# Designing a nanobody against a DUF302 protein

A tryptophan sits among leucine, isoleucine and lysine side chains on the helices of our target, a DUF302 domain-containing protein from Chitinophagia. Beside this patch runs a helical face that mixes oily and polar groups, and our binder, a 120-residue nanobody, is modelled across both. Nothing here comes from an experiment: every structure and every effect on binding is a computed prediction.

Target sequence: MKVEKTILPPAVLVSLYKDSLVLAEKEIKPVKIAENKLPGREKETISEASEMASPIKYLGDHHKKILVVVNDPASVYLNETDFILLTSILNACRLTIADIALINVGNQKASLHEMLTKLPSLLVIAFDLDSKALKIKLPTTLYKTTPLGETNLLFSAALSSMQGSSTDAKKEKGKLWSVLKQIFQL

Starting nanobody: EVQLVESGGGLVQAGGSLRLSCAASGFTVSRNNMYWYRQAPGKEREWVAAIDTDGNTFYADSVKGRFTISRDNSKNTVYLQMNSLKPEDTAVYYCNVHIPGDDGFGKAYWGQGTQVTVSS

Predicted starting complex, target first:
Amino acid sequence: MKVEKTILPPAVLVSLYKDSLVLAEKEIKPVKIAENKLPGREKETISEASEMASPIKYLGDHHKKILVVVNDPASVYLNETDFILLTSILNACRLTIADIALINVGNQKASLHEMLTKLPSLLVIAFDLDSKALKIKLPTTLYKTTPLGETNLLFSAALSSMQGSSTDAKKEKGKLWSVLKQIFQL
Amino acid sequence: EVQLVESGGGLVQAGGSLRLSCAASGFTVSRNNMYWYRQAPGKEREWVAAIDTDGNTFYADSVKGRFTISRDNSKNTVYLQMNSLKPEDTAVYYCNVHIPGDDGFGKAYWGQGTQVTVSS
Repeated sequence: MKVEKTILPPAVLVSLYKDSLVLAEKEIKPVKIAENKLPGREKETISEASEMASPIKYLGDHHKKILVVVNDPASVYLNETDFILLTSILNACRLTIADIALINVGNQKASLHEMLTKLPSLLVIAFDLDSKALKIKLPTTLYKTTPLGETNLLFSAALSSMQGSSTDAKKEKGKLWSVLKQIFQL
Repeated sequence: EVQLVESGGGLVQAGGSLRLSCAASGFTVSRNNMYWYRQAPGKEREWVAAIDTDGNTFYADSVKGRFTISRDNSKNTVYLQMNSLKPEDTAVYYCNVHIPGDDGFGKAYWGQGTQVTVSS
């Protein structure tokens, strides 16, 4: 009994999922990567590794080419309550932490251009950040995807504004959920 | 009713191993992403490991290469094999699942936790 396995006929997968599948061409390049991921940390990691090792820290594996950007100066990646909510959001989209790269710009300096250069992405979700914070010249409109090249940008209110069971928190969750359903065709 | 019950914690010397279990009821582990978190004294809970519905596993940097998450669908149970334990791994370990709810993002469910203490 596998009704869930047939819910997405090819004709309805015309947006992000198809773009993500197109990225399969990267398989052509990584075959020689073995020597780069090797324990090169022992030898040349001194100065060369600092340049080869990106200064941009992130959590997750970026499997679906989704970038999640937050601003939490007091945390390595994100505080506990917001991280738990983020995980719920991802699960609702049928994603896990492995599908994204979570970047906290509150404790490191990185423009959106720098982040996208290291982590080419199809979707960027920015929580409690505007275009100035990301150093881009696009209007900041919450809960509306805005194209930037091959990437779609989504600006959202803070995760903290969605915490709890207040009417305001539920309304904010609803705004985000509505646009995410559209993006992921849920 | 959704329930998660962790077990297998205890006292172990640095370099040792423990295997934690999370018995689940009220939902099917193979149809949900399952998570392990831990909370050291005086600190916030932090994510440790995840296993998705396809069986892919993911780990926080601090435990990569030492911890392994797995599941046994016939027992509706998730495991955390912890090897090469360090005093910094001392924490209460929690099993977690997010089940869909009325607000679209669902609800997080937690077990009671199991204490892991790593002595030097």

Numbering is sequential along each chain and follows no antibody scheme. The nanobody's framework residues Y37, W47 and W110 cover target L59, F83, I84 and I97, while its variable loops, CDR1 to CDR3, reach the surrounding surface. Each candidate makes one or more swaps in the template, meaning the best nanobody so far.

Candidate 1. In CDR3, H98 lies against target I84, T87, S88 and N91 and hydrogen-bonds to S88. What would you anticipate for binding from H98N? Result: a steep predicted decline. The asparagine bonds to target T87 and touches S88, but the nanobody shifts and its E44 stops packing against target E80. In this setting, the smaller side chain may cover too little of the helix.

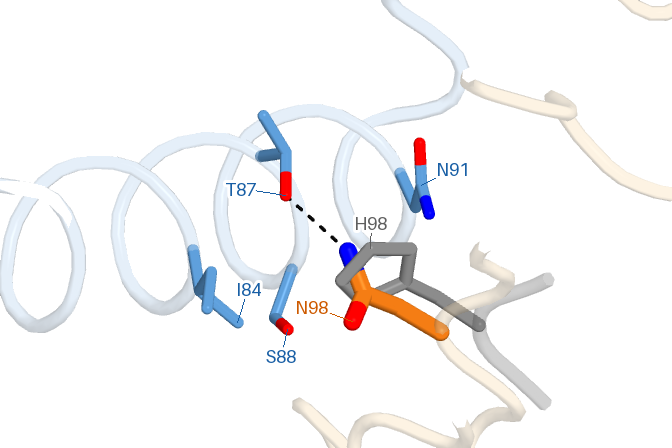
H98N beside target I84, T87, S88 and N91, with the old side chain gray, the new one orange and target residues blue. These views use one predicted model apiece and draw its polar contacts as dashes; the text goes by what most predictions agree on, which may be fewer bonds.

Candidate 2. A108, also in CDR3, only grazes target I84. Is the A108N variant going to bind worse? Result: yes, far worse in the prediction. No reliable binding arrangement emerges, so there are no new contacts to inspect. One possibility is that the larger, polar side chain fits poorly among its present neighbours.

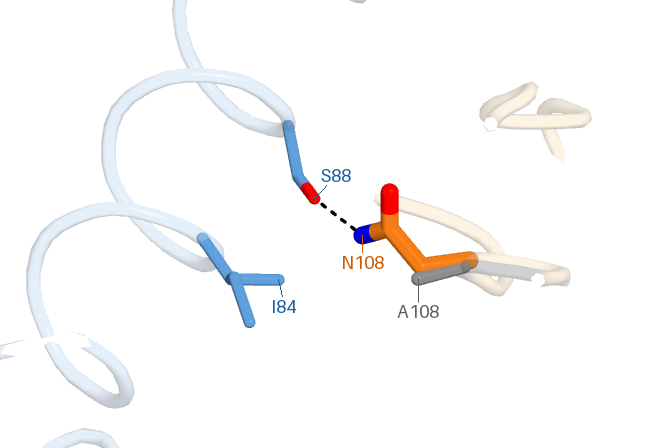
A108N with target I84 and S88.

Candidate 3. H98N comes with G101P and D102P. Of these CDR3 positions, only H98 has steady partners, target I84, T87, S88 and N91. True or false: the trio makes a weaker binder. Result: true, it is predicted to be much weaker, with no dependable placement on the target. Two prolines could restrict the loop's shape, but their effect is tangled with that of H98N.

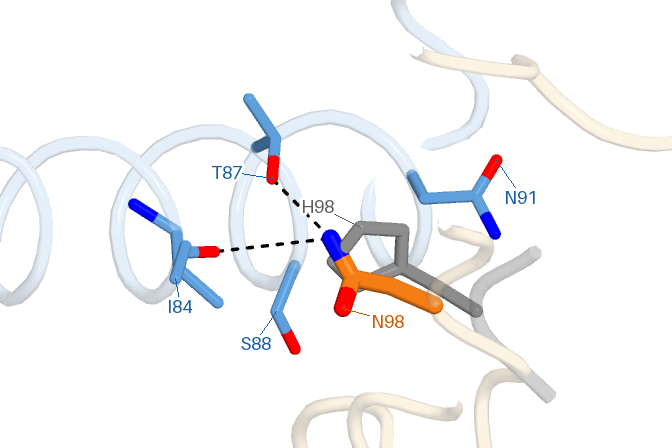
H98N near target I84, T87, S88 and N91.

Candidate 4. N56 in CDR2 has no lasting contact with the target. With N56R, does the nanobody hold on any differently? Result: not really; predicted binding is about the same, and the swap is left out. The long, positive arginine hydrogen-bonds to target H63 and forms a salt bridge with D99. However, the bridge from nanobody D103 to target K173 disappears, perhaps cancelling the gain.

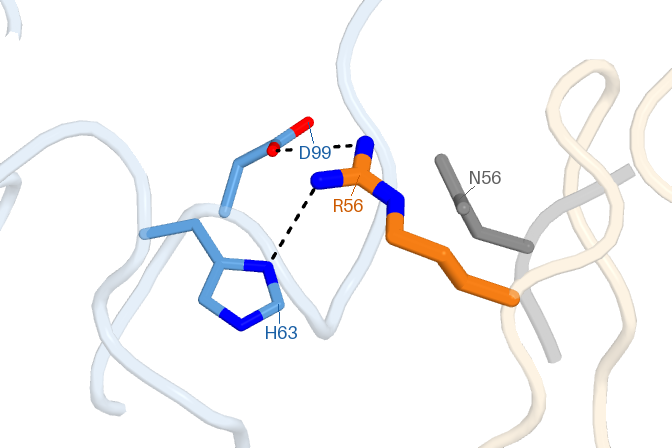
N56R with target H63 and D99.

Candidate 5. In CDR3, H98 rests on the target helix around S88, G104 brushes target A92 and W177, and F105 nestles against target I89, K173, L176 and W177. Do H98W, G104I and F105G strengthen binding? Result: no, computed binding gets far weaker, and the complex has no convincing arrangement. Stripping away the F105 ring is a plausible cause, though either bulky addition could also interfere.

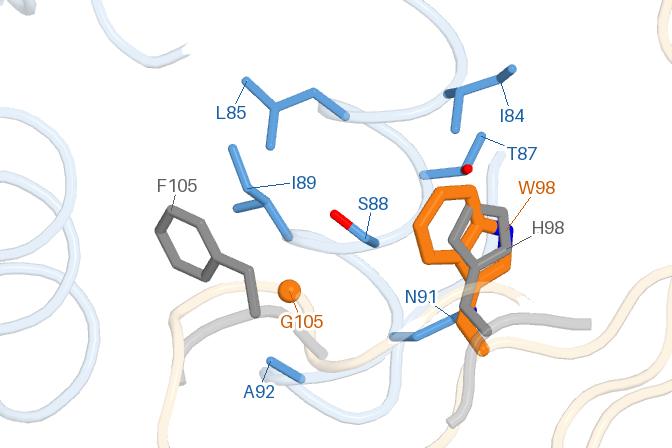
H98W and F105G along the target helix from I84 to A92.

Candidate 6. N33 in CDR1 hydrogen-bonds to target N91 and leans on T96. What would you expect from N33Y? Result: a decline in predicted binding. Tyrosine spreads over target N91, R94, L95 and T96 and bonds to the R94 backbone, but gives up the bond to N91. The wider coverage apparently cannot replace the fit of a small amide.

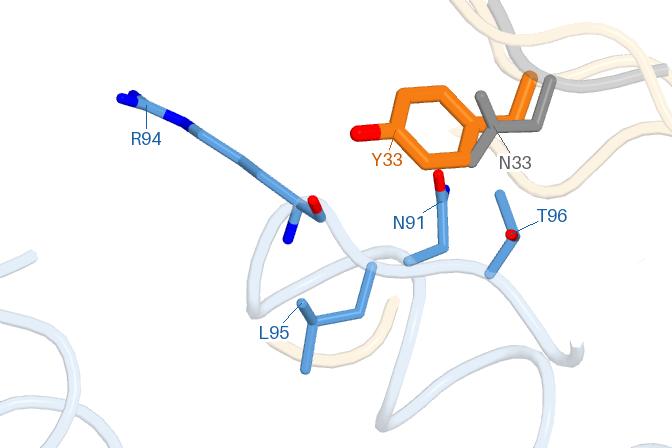
N33Y among target N91, R94, L95 and T96.

Candidate 7. Nanobody N56 has no steady partner, F58 touches target A98, and H98 spans target I84, T87, S88 and N91. Will a variant with N56R, F58T and H98N bind worse? Result: no, it is predicted to bind better, and it becomes the template. R56 engages target H63 and D99, T58 meets target I97 as well as A98, and N98 bonds to target S88. Framework Y37 also gains target I84. Since N56R alone is neutral and H98N alone is very costly, the smaller residue at 58 may let the nanobody settle in a way that suits them. F58T is never tried alone, so the credit stays with the combination.

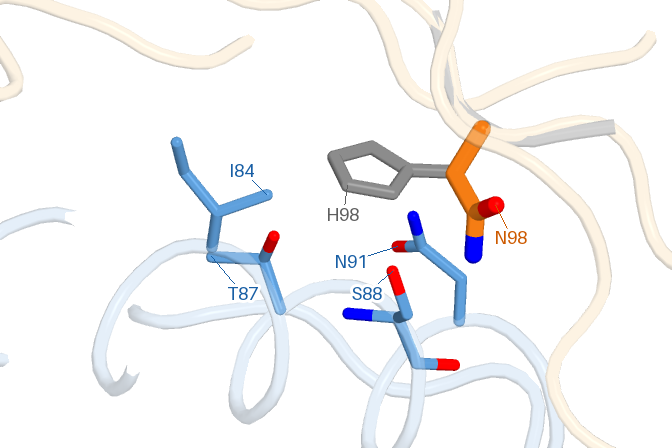
H98N against target I84, T87, S88 and N91.

Candidate 8. R31S, T53I and D102G alter one position in each loop, none in steady contact with the target. True or false: these swaps weaken binding. Result: false; predicted binding barely shifts, and the template stands. The replacements find no lasting partners either, which probably explains the indifference.

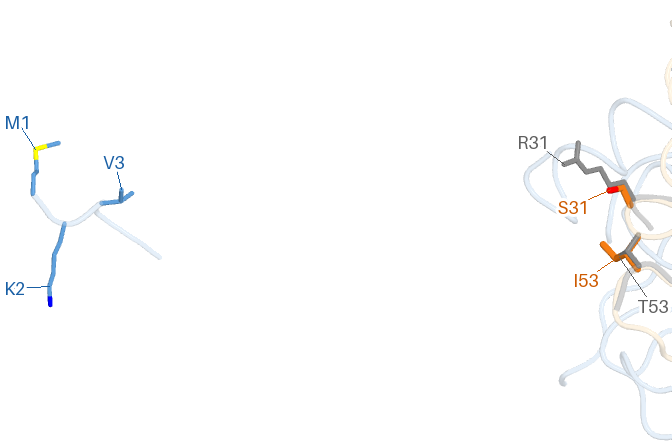
T53I and R31S with target M1, K2 and V3.

Candidate 9. In the template, N33 hydrogen-bonds to target N91 and the backbone of L95. Does N33R change the nanobody's hold? Result: yes, the modelled hold is far weaker. No trustworthy complex emerges to show why, but arginine may be too long for a spot where asparagine reaches both partners.

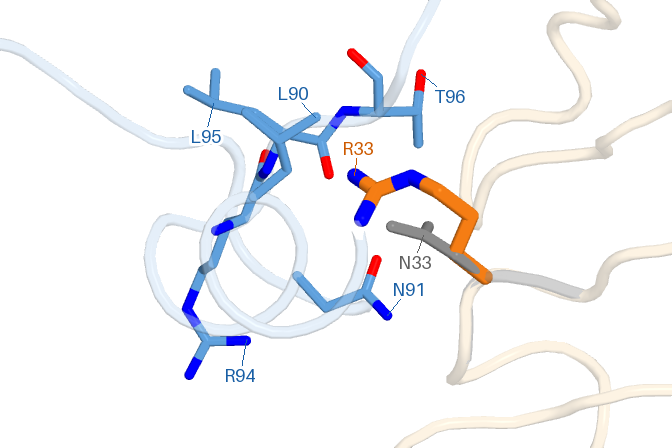
N33R laid onto the template's pose, near target N91, R94, L95 and T96.

Candidate 10. The nanobody's F105 ring touches target S88, I89, K173, L176 and W177. Does F105V strengthen binding? Result: no, predicted binding gets much weaker. Valine keeps only target S88 and K173. It is still hydrophobic, but seems too short to reach the oily side chains that the ring covers.

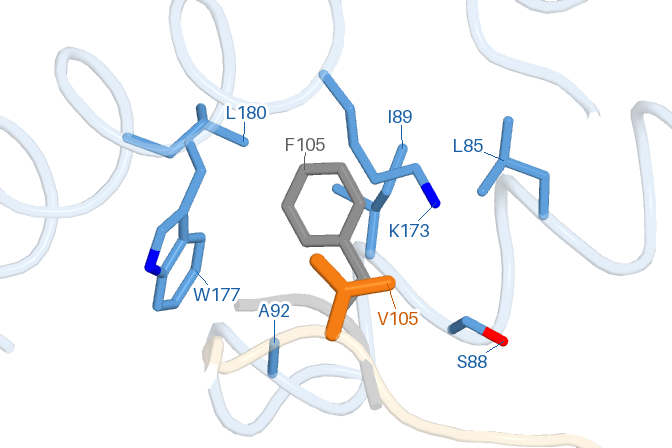
F105V with target S88, I89, K173 and W177.

Candidate 11. In CDR2, D52 rests on target T96, T53 has no steady partner, and D54 skims target K5. What outcome would you anticipate from D52E, T53N and D54E? Result: a large predicted decline. E52 bonds to target T96 but sits near the negative D99, while the other two make no lasting contact. The nanobody moves, losing the packing of Y35 on target N91 and of T58 on target I97. Charge repulsion and extra length are both plausible causes.

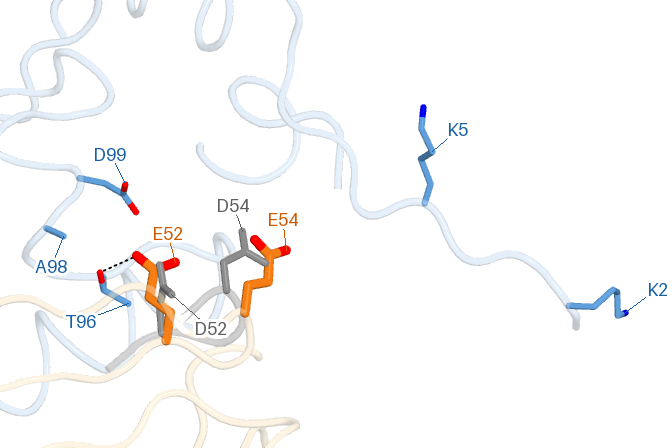
D52E and D54E near target K5, T96, A98 and D99.

Candidate 12. Among nanobody R31, D52 and T53, only D52 has a regular partner, target T96. Is a variant with R31Q, D52Y and T53Y going to bind worse? Result: yes, far worse as modelled. Y52 lies on target T96 and I97 and bonds to the I97 backbone, Y53 grazes target R94 and T96, and Q31 stays free. Again the nanobody shifts, and Y35 and T58 lose the same packing. Added bulk in this part of CDR2 may push it out of position even without a charge clash.

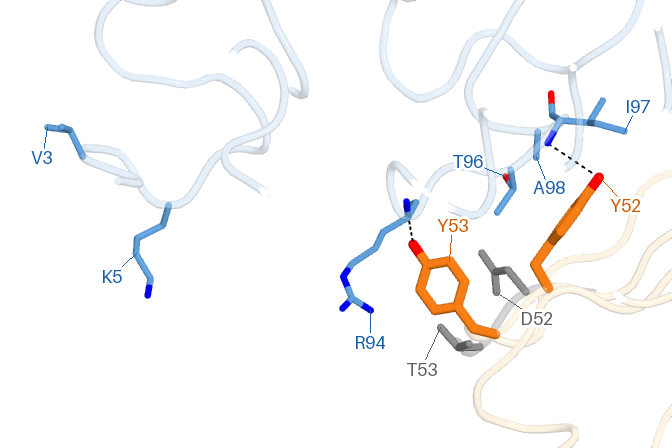
D52Y and T53Y beside target R94, T96, I97 and A98.

Candidate 13. Nanobody A108 still makes only glancing contact with target I84. True or false: A108N weakens the present template. Result: false, predicted binding becomes stronger, and this is the new template. N108 hydrogen-bonds to target S88, although R56 loses its bond to target H63. The same swap is very costly in candidate 2, so its value depends on the swaps adopted since. Perhaps replacing H98 with asparagine leaves room for a second amide near that serine.

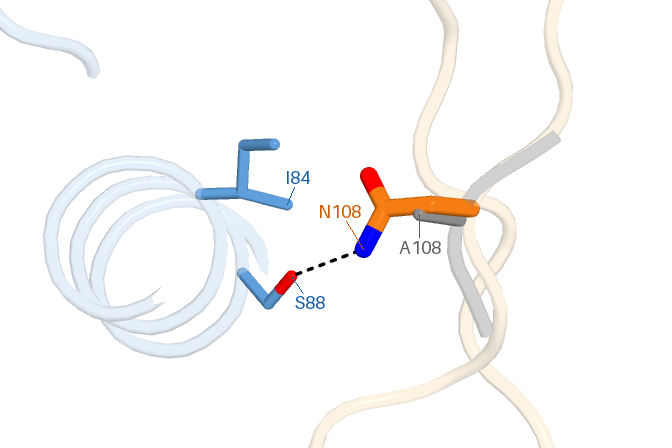
A108N beside target I84 and S88.

Candidate 14. Nanobody F105 continues to cover target S88, I89, K173, L176 and W177. If we swap in F105L, is the hold any different? Result: yes, it is predicted to loosen. Leucine keeps target I89, K173 and W177 but misses S88 and L176. It reaches more of the oily patch than valine, yet probably fills it less well than a flat ring.

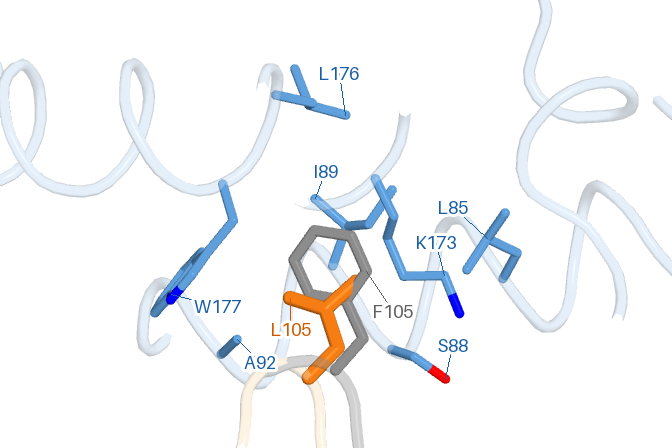
F105L among target S88, I89, K173, L176 and W177.

Candidate 15. Nanobody N33 contacts target N91, L95 and T96, T57 brushes target D61, and F105 occupies the patch around target W177. Do N33H, T57K and F105T strengthen binding? Result: no, computed binding gets weaker. H33 keeps a bond to target N91 but not to L95, K57 still only brushes target D61, and T105 touches just target L85 and K173. N98 gains a bond to target N91, while Y35 and T58 lose some packing. Losing the ring likely hurts, though the contacts do not clearly explain why the drop is milder than with F105V.

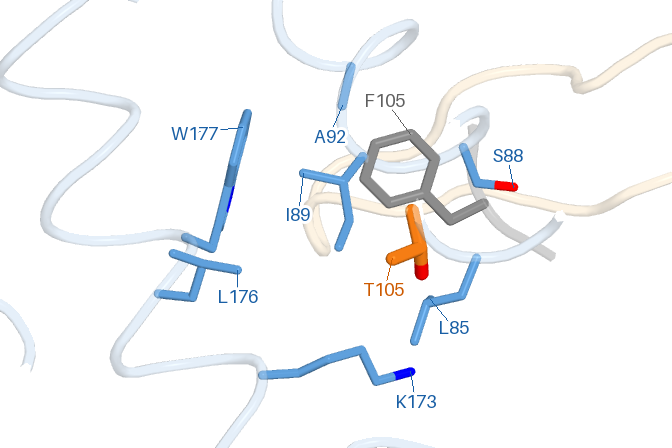
F105T with target L85, I89, K173, L176 and W177.

Candidate 16. Nanobody N33 bonds to target N91 and L95, D52 touches target T96, and T58 lies against target I97 and A98. What would you anticipate from N33S, D52N and T58H? Result: a sharp predicted decline. New hydrogen bonds appear, including N52 to target T96 and H58 to target D61, and the nanobody's own D61 forms a salt bridge with target K57. But S33 merely grazes target T96, Y35 lets go of target N91, and E44 loses its bond to the target E80 backbone. These losses seem to outweigh the additions, though no single swap can be blamed.

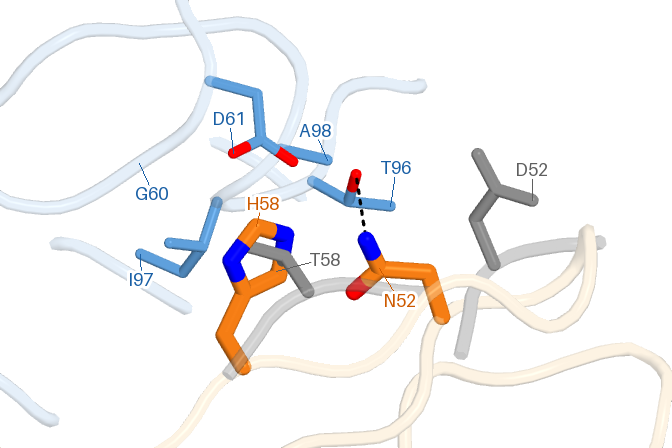
T58H and D52N near target G60, D61, T96, I97 and A98.

Candidate 17. Nanobody N98 bonds to target S88 and also touches N91. Will the N98D variant bind worse? Result: yes, far worse by prediction. Aspartate bonds to both residues, but nanobody Y35 loses its bond and packing with target N91, and F105 trades target S88 for A92. Burying a negative charge without a positive partner is probably costly, and the aspartate may also draw N91 away from the tyrosine.

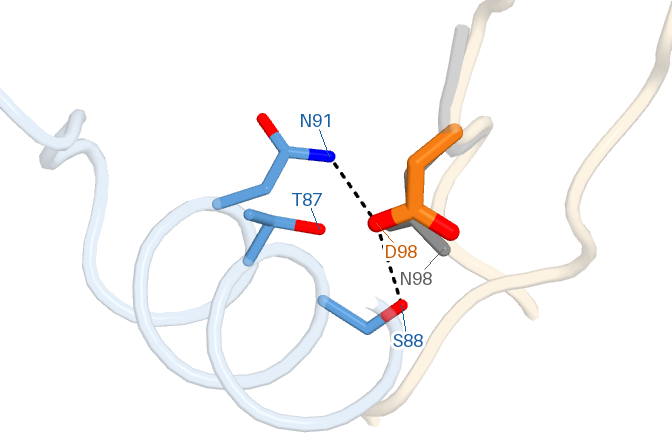
N98D with target T87, S88 and N91.

The best design overall is candidate 13, which carries N56R, F58T, H98N and A108N. It is predicted to bind far better than the starting nanobody, and its interface is modelled with confidence.

Final nanobody: EVQLVESGGGLVQAGGSLRLSCAASGFTVSRNNMYWYRQAPGKEREWVAAIDTDGRTTYADSVKGRFTISRDNSKNTVYLQMNSLKPEDTAVYYCNVNIPGDDGFGKNYWGQGTQVTVSS

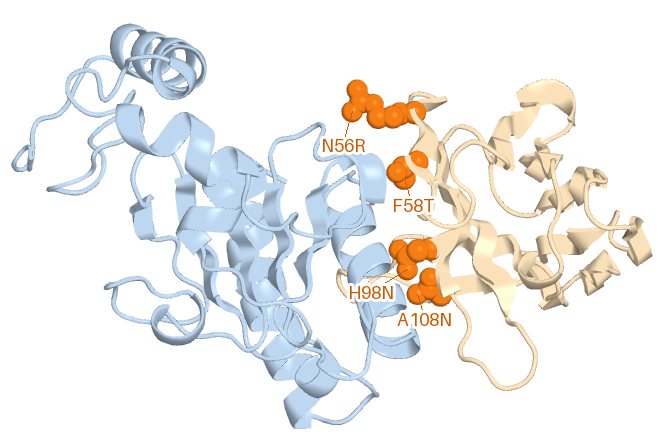
The final complex, with the target pale blue, the nanobody pale orange and side chains that differ from the start as orange spheres.

What does this target want from a binder? The predictions favor phenylalanine at nanobody position 105, covering target I89, K173, L176 and W177. Along the polar face, they favor compact, neutral amides: N98 and N108 bonding to target S88, and N33 joining Y35 at target N91. The amides at 98 and 108 pay off only in designs that also have T58 against target I97 and A98, and R56 paired with target D99. The framework, never varied here, supplies aromatic Y37, W47 and W110 around target F83 and I84, plus R45 opposite target E80.

The predictions argue against shrinking nanobody F105, replacing N33, putting a negative charge at 98 or adding bulk around 52. They also discourage buying new contacts at the expense of the one between Y35 and target N91. Finally, they favor retrying a swap once its neighbours change, because the same side chain can hurt one template and help the next.